# Side-chain replacements in a minibinder against a DUF1934 protein

The starting design was a 79-residue minibinder that set a strand, a loop and a helix against the strands and loops of a DUF1934 domain-containing protein. All structures and outcomes here were computed, not measured.

Target: MQNLKLKLVTSQQYEEHDNVDEMIIEGVVAERNGSSYITFKQVDPHYNVTINNLVKIKNGIVSIKRSGALESTMIFDVEKPYATHYETPYGKLNIYVTTHEIESEISEKDVNLKIKYEMMMQGKKISDNIYCIERVK

Starting binder: ELVTVDRGKVKELSRVGNEAVLEMEFTDGEIAKIHAERDGDEYTILDVISKKGPIVNANNPKDVLLLIDVLKVVREEMS

Predicted complex (target, then binder):
Amino acid sequence: MQNLKLKLVTSQQYEEHDNVDEMIIEGVVAERNGSSYITFKQVDPHYNVTINNLVKIKNGIVSIKRSGALESTMIFDVEKPYATHYETPYGKLNIYVTTHEIESEISEKDVNLKIKYEMMMQGKKISDNIYCIERVK
Amino acid sequence: ELVTVDRGKVKELSRVGNEAVLEMEFTDGEIAKIHAERDGDEYTILDVISKKGPIVNANNPKDVLLLIDVLKVVREEMS
């Protein structure tokens, strides 16, 4: 296992609006049994929230498991849409993902992950999204 | 602190059957329209519309936490 300085870039495009977020993360990269793993924390001191992220890549399918202040698993597969359902004391949130493209090259020394997908609620497209992790140095 | 719904600045714009549109202001001053549905005891958010475009990236954990707060308010207003 090796700590790498990584850049996480997320973008959301909605009609004529772009929302792009960038952050530097310290990621741990591992490979095991044909799977690649990236683990990192997202800490927002303004919101006093920590989210643990486990990114798994296997057979062209990417999953992102989140734990801590939020529990979820999102799955990205160009062959099949997936849903993430959040059960809350107040009701449900249903997020649907249709994946268009996954590019990945993951090793202990180099990280390049790019996911292009559509996000939908209630069967209607909300936005075109990119999730990207790459090595800084 | 987390951005949350300003409880004193929520209003119902319309309601048709089990669906409603609510206008909510958040603690950072943003205003959004929330399209919500009630099915028995189950509440869900169908759409979130903001002047800046979508304020919600569900692949961003802080935005999901905000949506959960929104859902709480939807339940309070539609119950």

On the binder's fourth strand, Y43 made a backbone hydrogen bond with target K92, and E42 formed a salt bridge with the same lysine. In the following loop, N59 hydrogen-bonded to target R66 and Y117. The binder's first helix laid V64, L67, I68 and L71 across a patch including target Y86, Y90 and L93.

Each trial made one replacement in the parent, the best design up to that point.

## Trial 1: L67R

Relative to the parent, L67R was predicted to strongly disfavor complex formation. The leucine had rested on target L93, whereas the arginine variant could not be placed reliably. A charge probably suited this greasy patch poorly, and L67 stayed.

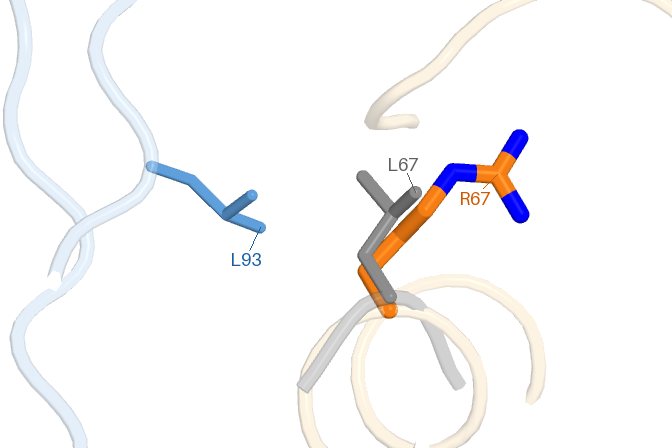
L67R beside target L93, with the old side chain in gray, the new one in orange and the target residue in blue. These views use one predicted model apiece and draw its polar contacts as dashes; the description keeps to bonds found in a majority of the models.

## Trial 2: I68A

I68A was estimated to diminish binding sharply and was dropped. Isoleucine had nestled against target T88 and Y90, and with alanine no dependable pose emerged. A lone methyl group was probably too small to fill that space.

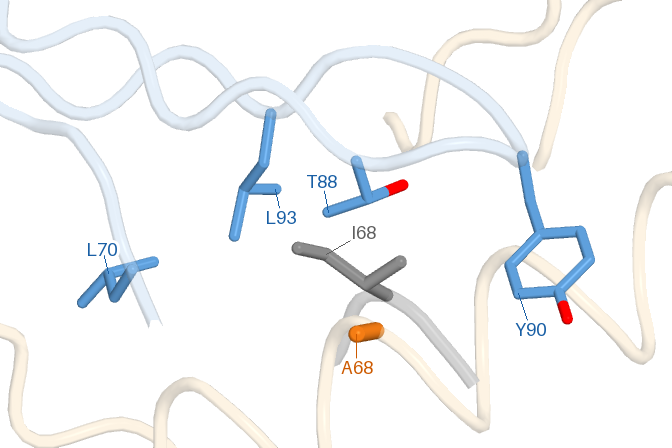
I68A with target L70, T88, Y90 and L93.

## Trial 3: N57R

The N57R variant showed reduced predicted binding and was set aside. Asparagine had only grazed the target, while arginine hydrogen-bonded to target Q12. However, binder N59 lost its bond to target R66 and its contact with M74 and Y131, suggesting that the longer side chain disturbed the loop.

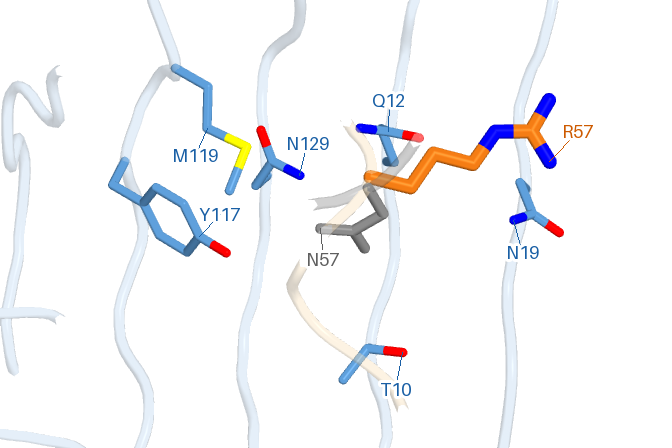
N57R among target residues including T10, Q12 and Y117.

## Trial 4: E1D

With E1D, modelled binding was about flat, so the parent stood. The backbone hydrogen bond to target H46 faded to a light touch, perhaps offset by new bonds from binder K52 and N57 to target H17 and Y117, respectively.

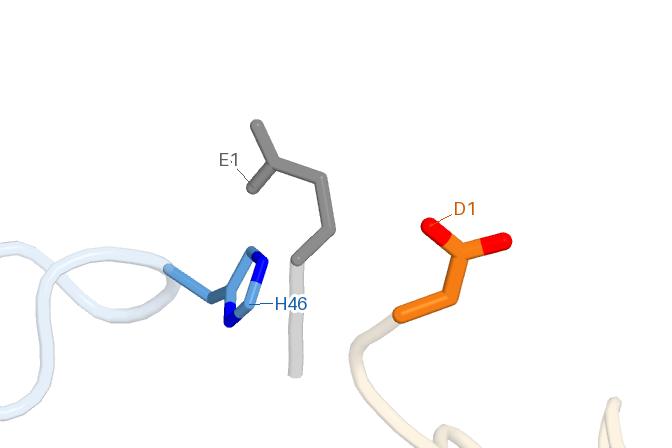
E1D near target H46, with the old binder laid onto the new pose.

## Trial 5: N57Y

N57Y seemed to disfavor complex formation in the prediction and was not kept. Asparagine had sat lightly beside target Q12, Y117 and M119, and the tyrosine variant had no trustworthy placement. As with arginine, bulk may have been the problem.

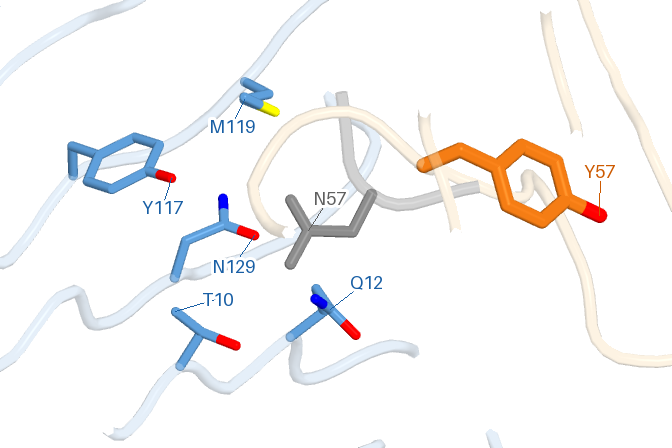
N57Y with target T10, Q12, Y117, M119 and N129.

## Trial 6: L2V

L2V was estimated to boost binding, and this variant became the parent. Leucine had leaned on target Y47, while valine made no lasting contact. Instead, binder D6 met target H46 and Y47, and the backbone of binder N57 bonded to target Q12. Any benefit was therefore probably indirect.

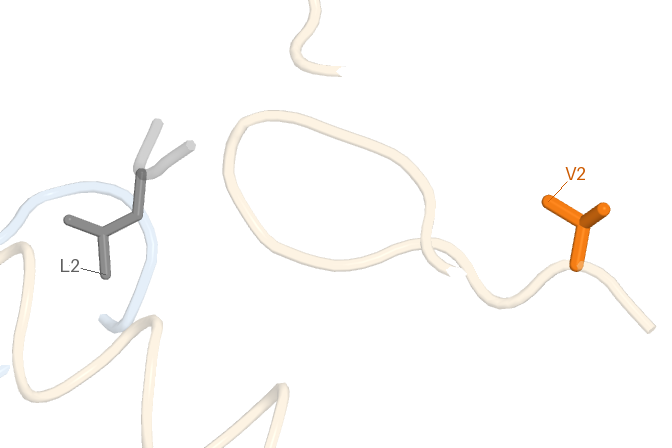
L2V, with the old binder laid onto the new pose and no target residue close enough to draw.

## Trial 7: P54F

The P54F variant showed greatly reduced predicted binding, so proline stayed. It had fitted against target Q12, Y14, I126 and S127, where phenylalanine found no stable partner. Proline's compact ring restricts the backbone and may have held the loop in a matching shape.

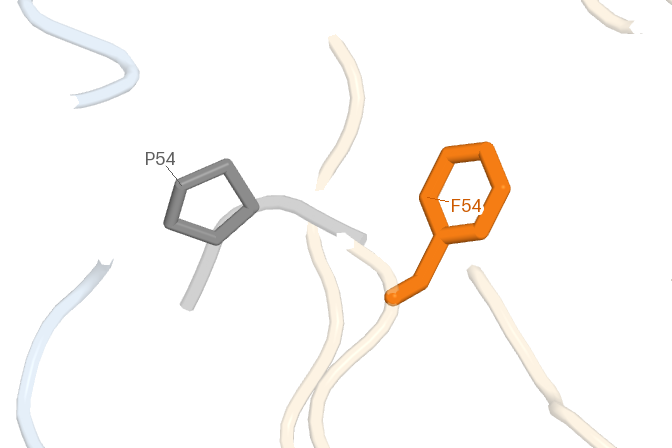
P54F, with the old binder overlaid on the new pose and no target residue within drawing range.

## Trial 8: A58P

A58P sent computed binding far below the parent's and was discarded. Alanine had touched target I95 and M119; proline met Y86 instead, and the pose shifted. This part of the loop may not tolerate proline's added bulk or constrained backbone.

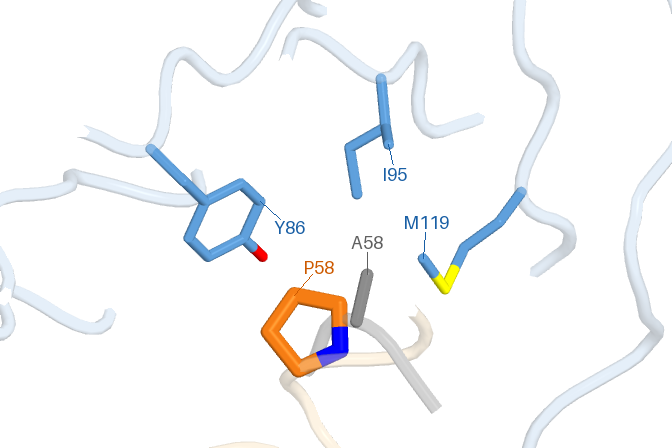
A58P with target Y86, I95 and M119.

## Trial 9: I68Y

Relative to the parent, I68Y was predicted to heavily disfavor the complex, and isoleucine remained. Its fit against target T88 and Y90 gave way to an uncertain pose. Together with the alanine result, this suggested a space with narrow limits on size and shape.

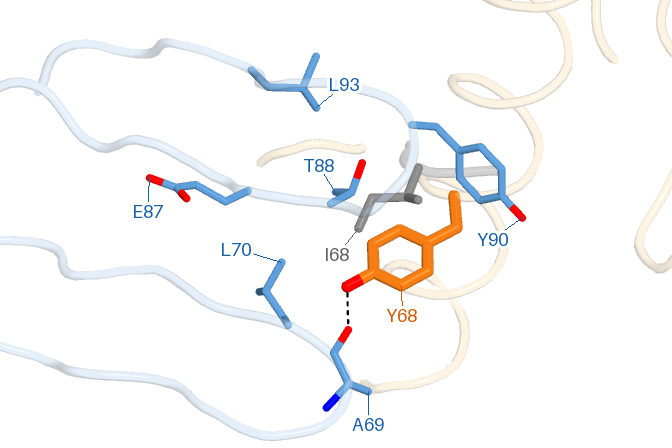
I68Y among target residues including A69, T88 and Y90.

## Trial 10: P61F

P61F was estimated to strengthen binding and joined L2V in the parent. Proline had contacted target Q42, I51 and R66. In a shifted pose, phenylalanine left R66, kept Q42 and I51, and reached M23, V43, D44 and V49. The broad ring plausibly covered nonpolar surface that proline could not reach.

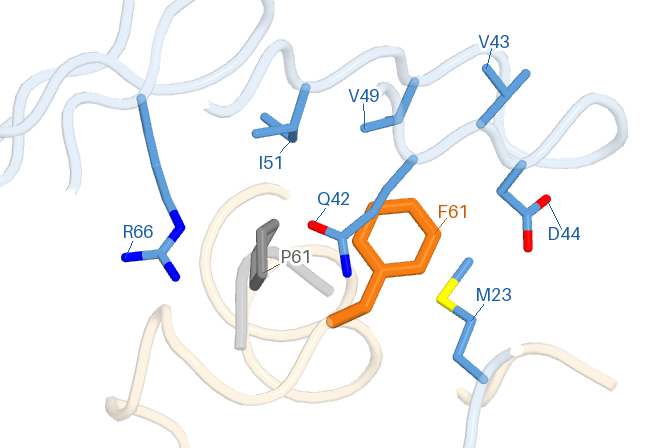
P61F with target M23, Q42, V43, D44, V49, I51 and R66.

## Trial 11: K51D

The K51D variant showed improved predicted binding and became the parent. Lysine had made no persistent contact, and aspartate only brushed target H17. Elsewhere, binder N57 and N60 gained hydrogen bonds to target Q12 and T10, respectively, while giving up others. The charge reversal may have resettled the loop, but the contacts offered no clear explanation.

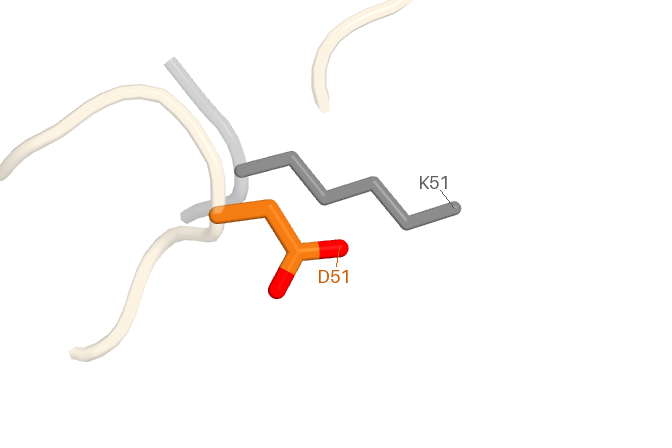
K51D, with no target residue near enough to draw.

## Trial 12: I68T

With I68T, modelled binding fell steeply, and the parent was retained. Isoleucine by now touched target V49, A69 and Y90, of which threonine kept only Y90. Although similarly branched, threonine is shorter and polar, and probably filled this hydrophobic space poorly.

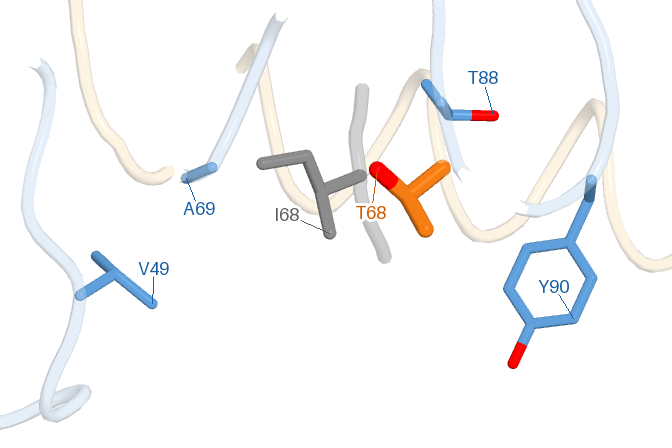
I68T with target V49, A69, T88 and Y90.

## Trial 13: N59D

N59D was predicted to disfavor complex formation and was not adopted. Asparagine had hydrogen-bonded to target R66 and Y117 and lain against Y131. Aspartate bonded to Y117 and N129 but lost R66, despite their opposite charges. The site may prefer a neutral amide, which is less costly to bury.

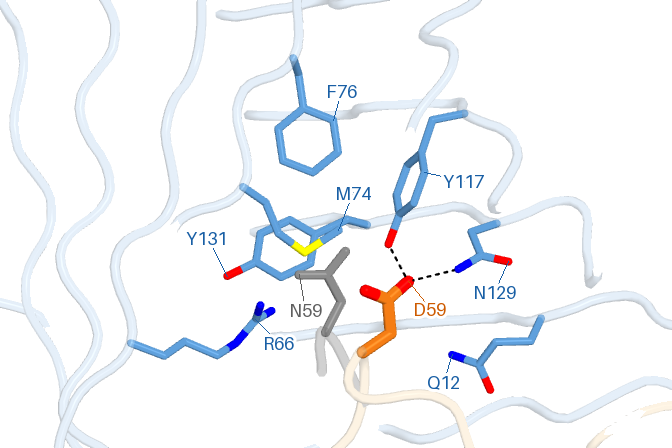
N59D among target residues including R66, Y117, N129 and Y131.

## Trial 14: N57H

N57H was estimated to weaken binding greatly, so asparagine stayed. Its hydrogen bonds to target Q12 and Y117 were exchanged for histidine's bonds to Y14 and S127, and binder V56 and A58 lost contacts. Once more, a larger residue here appeared to unsettle the loop.

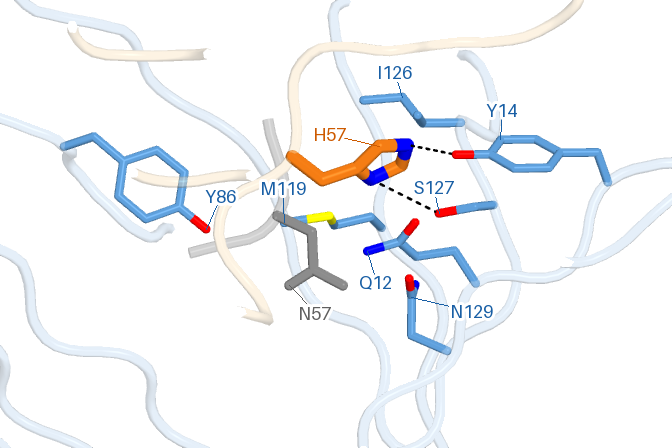
N57H among target residues including Q12, Y14, M119 and S127.

## Trial 15: A58I

The A58I variant showed much weaker predicted binding and was dropped. Alanine had tucked against target R66 and Y86, bonding to them through its backbone. Isoleucine touched L70 and Y86 without those bonds. As with proline, extra bulk may have kept the loop from seating closely.

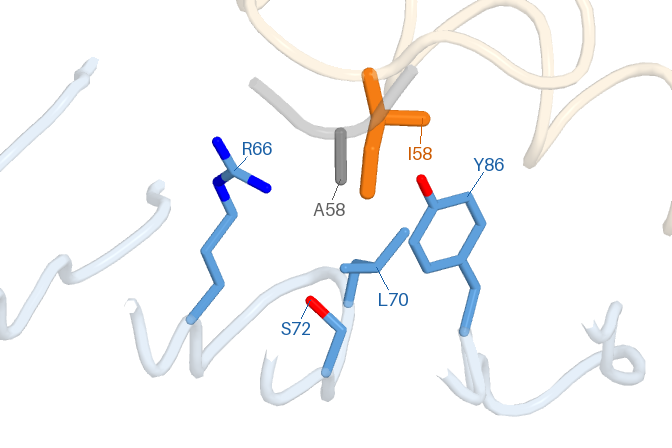
A58I with target R66, L70, S72 and Y86.

## Trial 16: L46M

L46M took computed binding far below the parent's, and leucine was kept. The backbone hydrogen bond to target Q122 became a simple packing contact, and binder N60 lost its bond to target T10. These modest changes did not readily explain so large a drop.

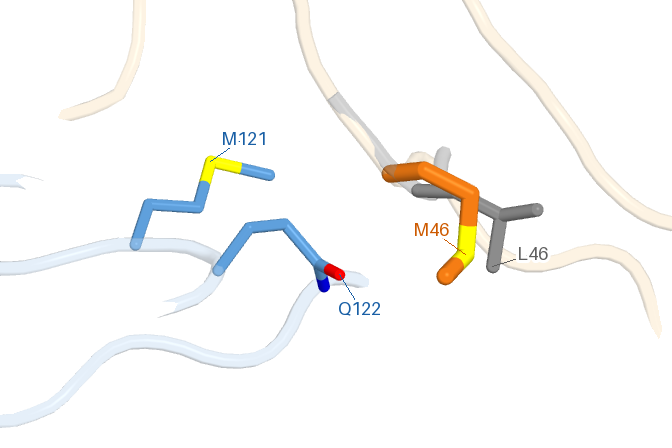
L46M with target M121 and Q122.

## Trial 17: D47H

Relative to the parent, D47H was expected to disfavor the complex and was not carried forward. Aspartate had rested on target Q122, while histidine met K124. Binder V56 lost its hold on target Y86 and I95, and binder N57 switched partners, so the cost may have arisen in the loop.

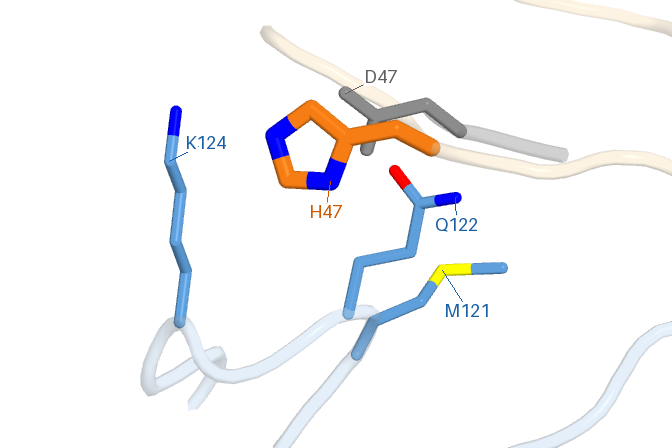
D47H with target M121, Q122 and K124.

## The resulting design

The best design combined L2V, P61F and K51D. It was predicted to bind far better than the start, with a confidently modelled interface.

Final binder: EVVTVDRGKVKELSRVGNEAVLEMEFTDGEIAKIHAERDGDEYTILDVISDKGPIVNANNFKDVLLLIDVLKVVREEMS

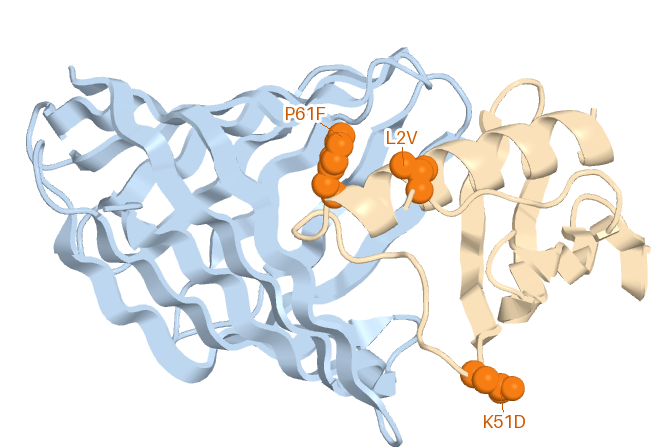
The whole final complex, with the target in pale blue, the binder in pale orange and the L2V, K51D and P61F side chains as orange spheres.

## What this target wants from a binder

Along the binder's helix, the predictions favored well-fitted hydrophobic side chains: phenylalanine at 61 against target M23, V49 and I51, leucine at 67 against Y86 and L93, and isoleucine at 68 beside Y90. They disfavored arginine at 67 and smaller, polar or aromatic replacements at 68.

In the binder's loop, they favored compact residues: proline at 54, alanine at 58, and asparagines at 57 and 59 for hydrogen bonding with target Q12, R66 and Y117. The changes to avoid were added bulk at 54, 57 or 58 and a negative charge at 59.

The binder's fourth strand paired with the backbone of target K92, and the predictions preferred leucine at 46 and aspartate at 47, beside target Q122, over methionine and histidine. They also favored valine at binder position 2 and aspartate at 51, both of which had little direct contact when introduced and may have helped the rest of the interface settle.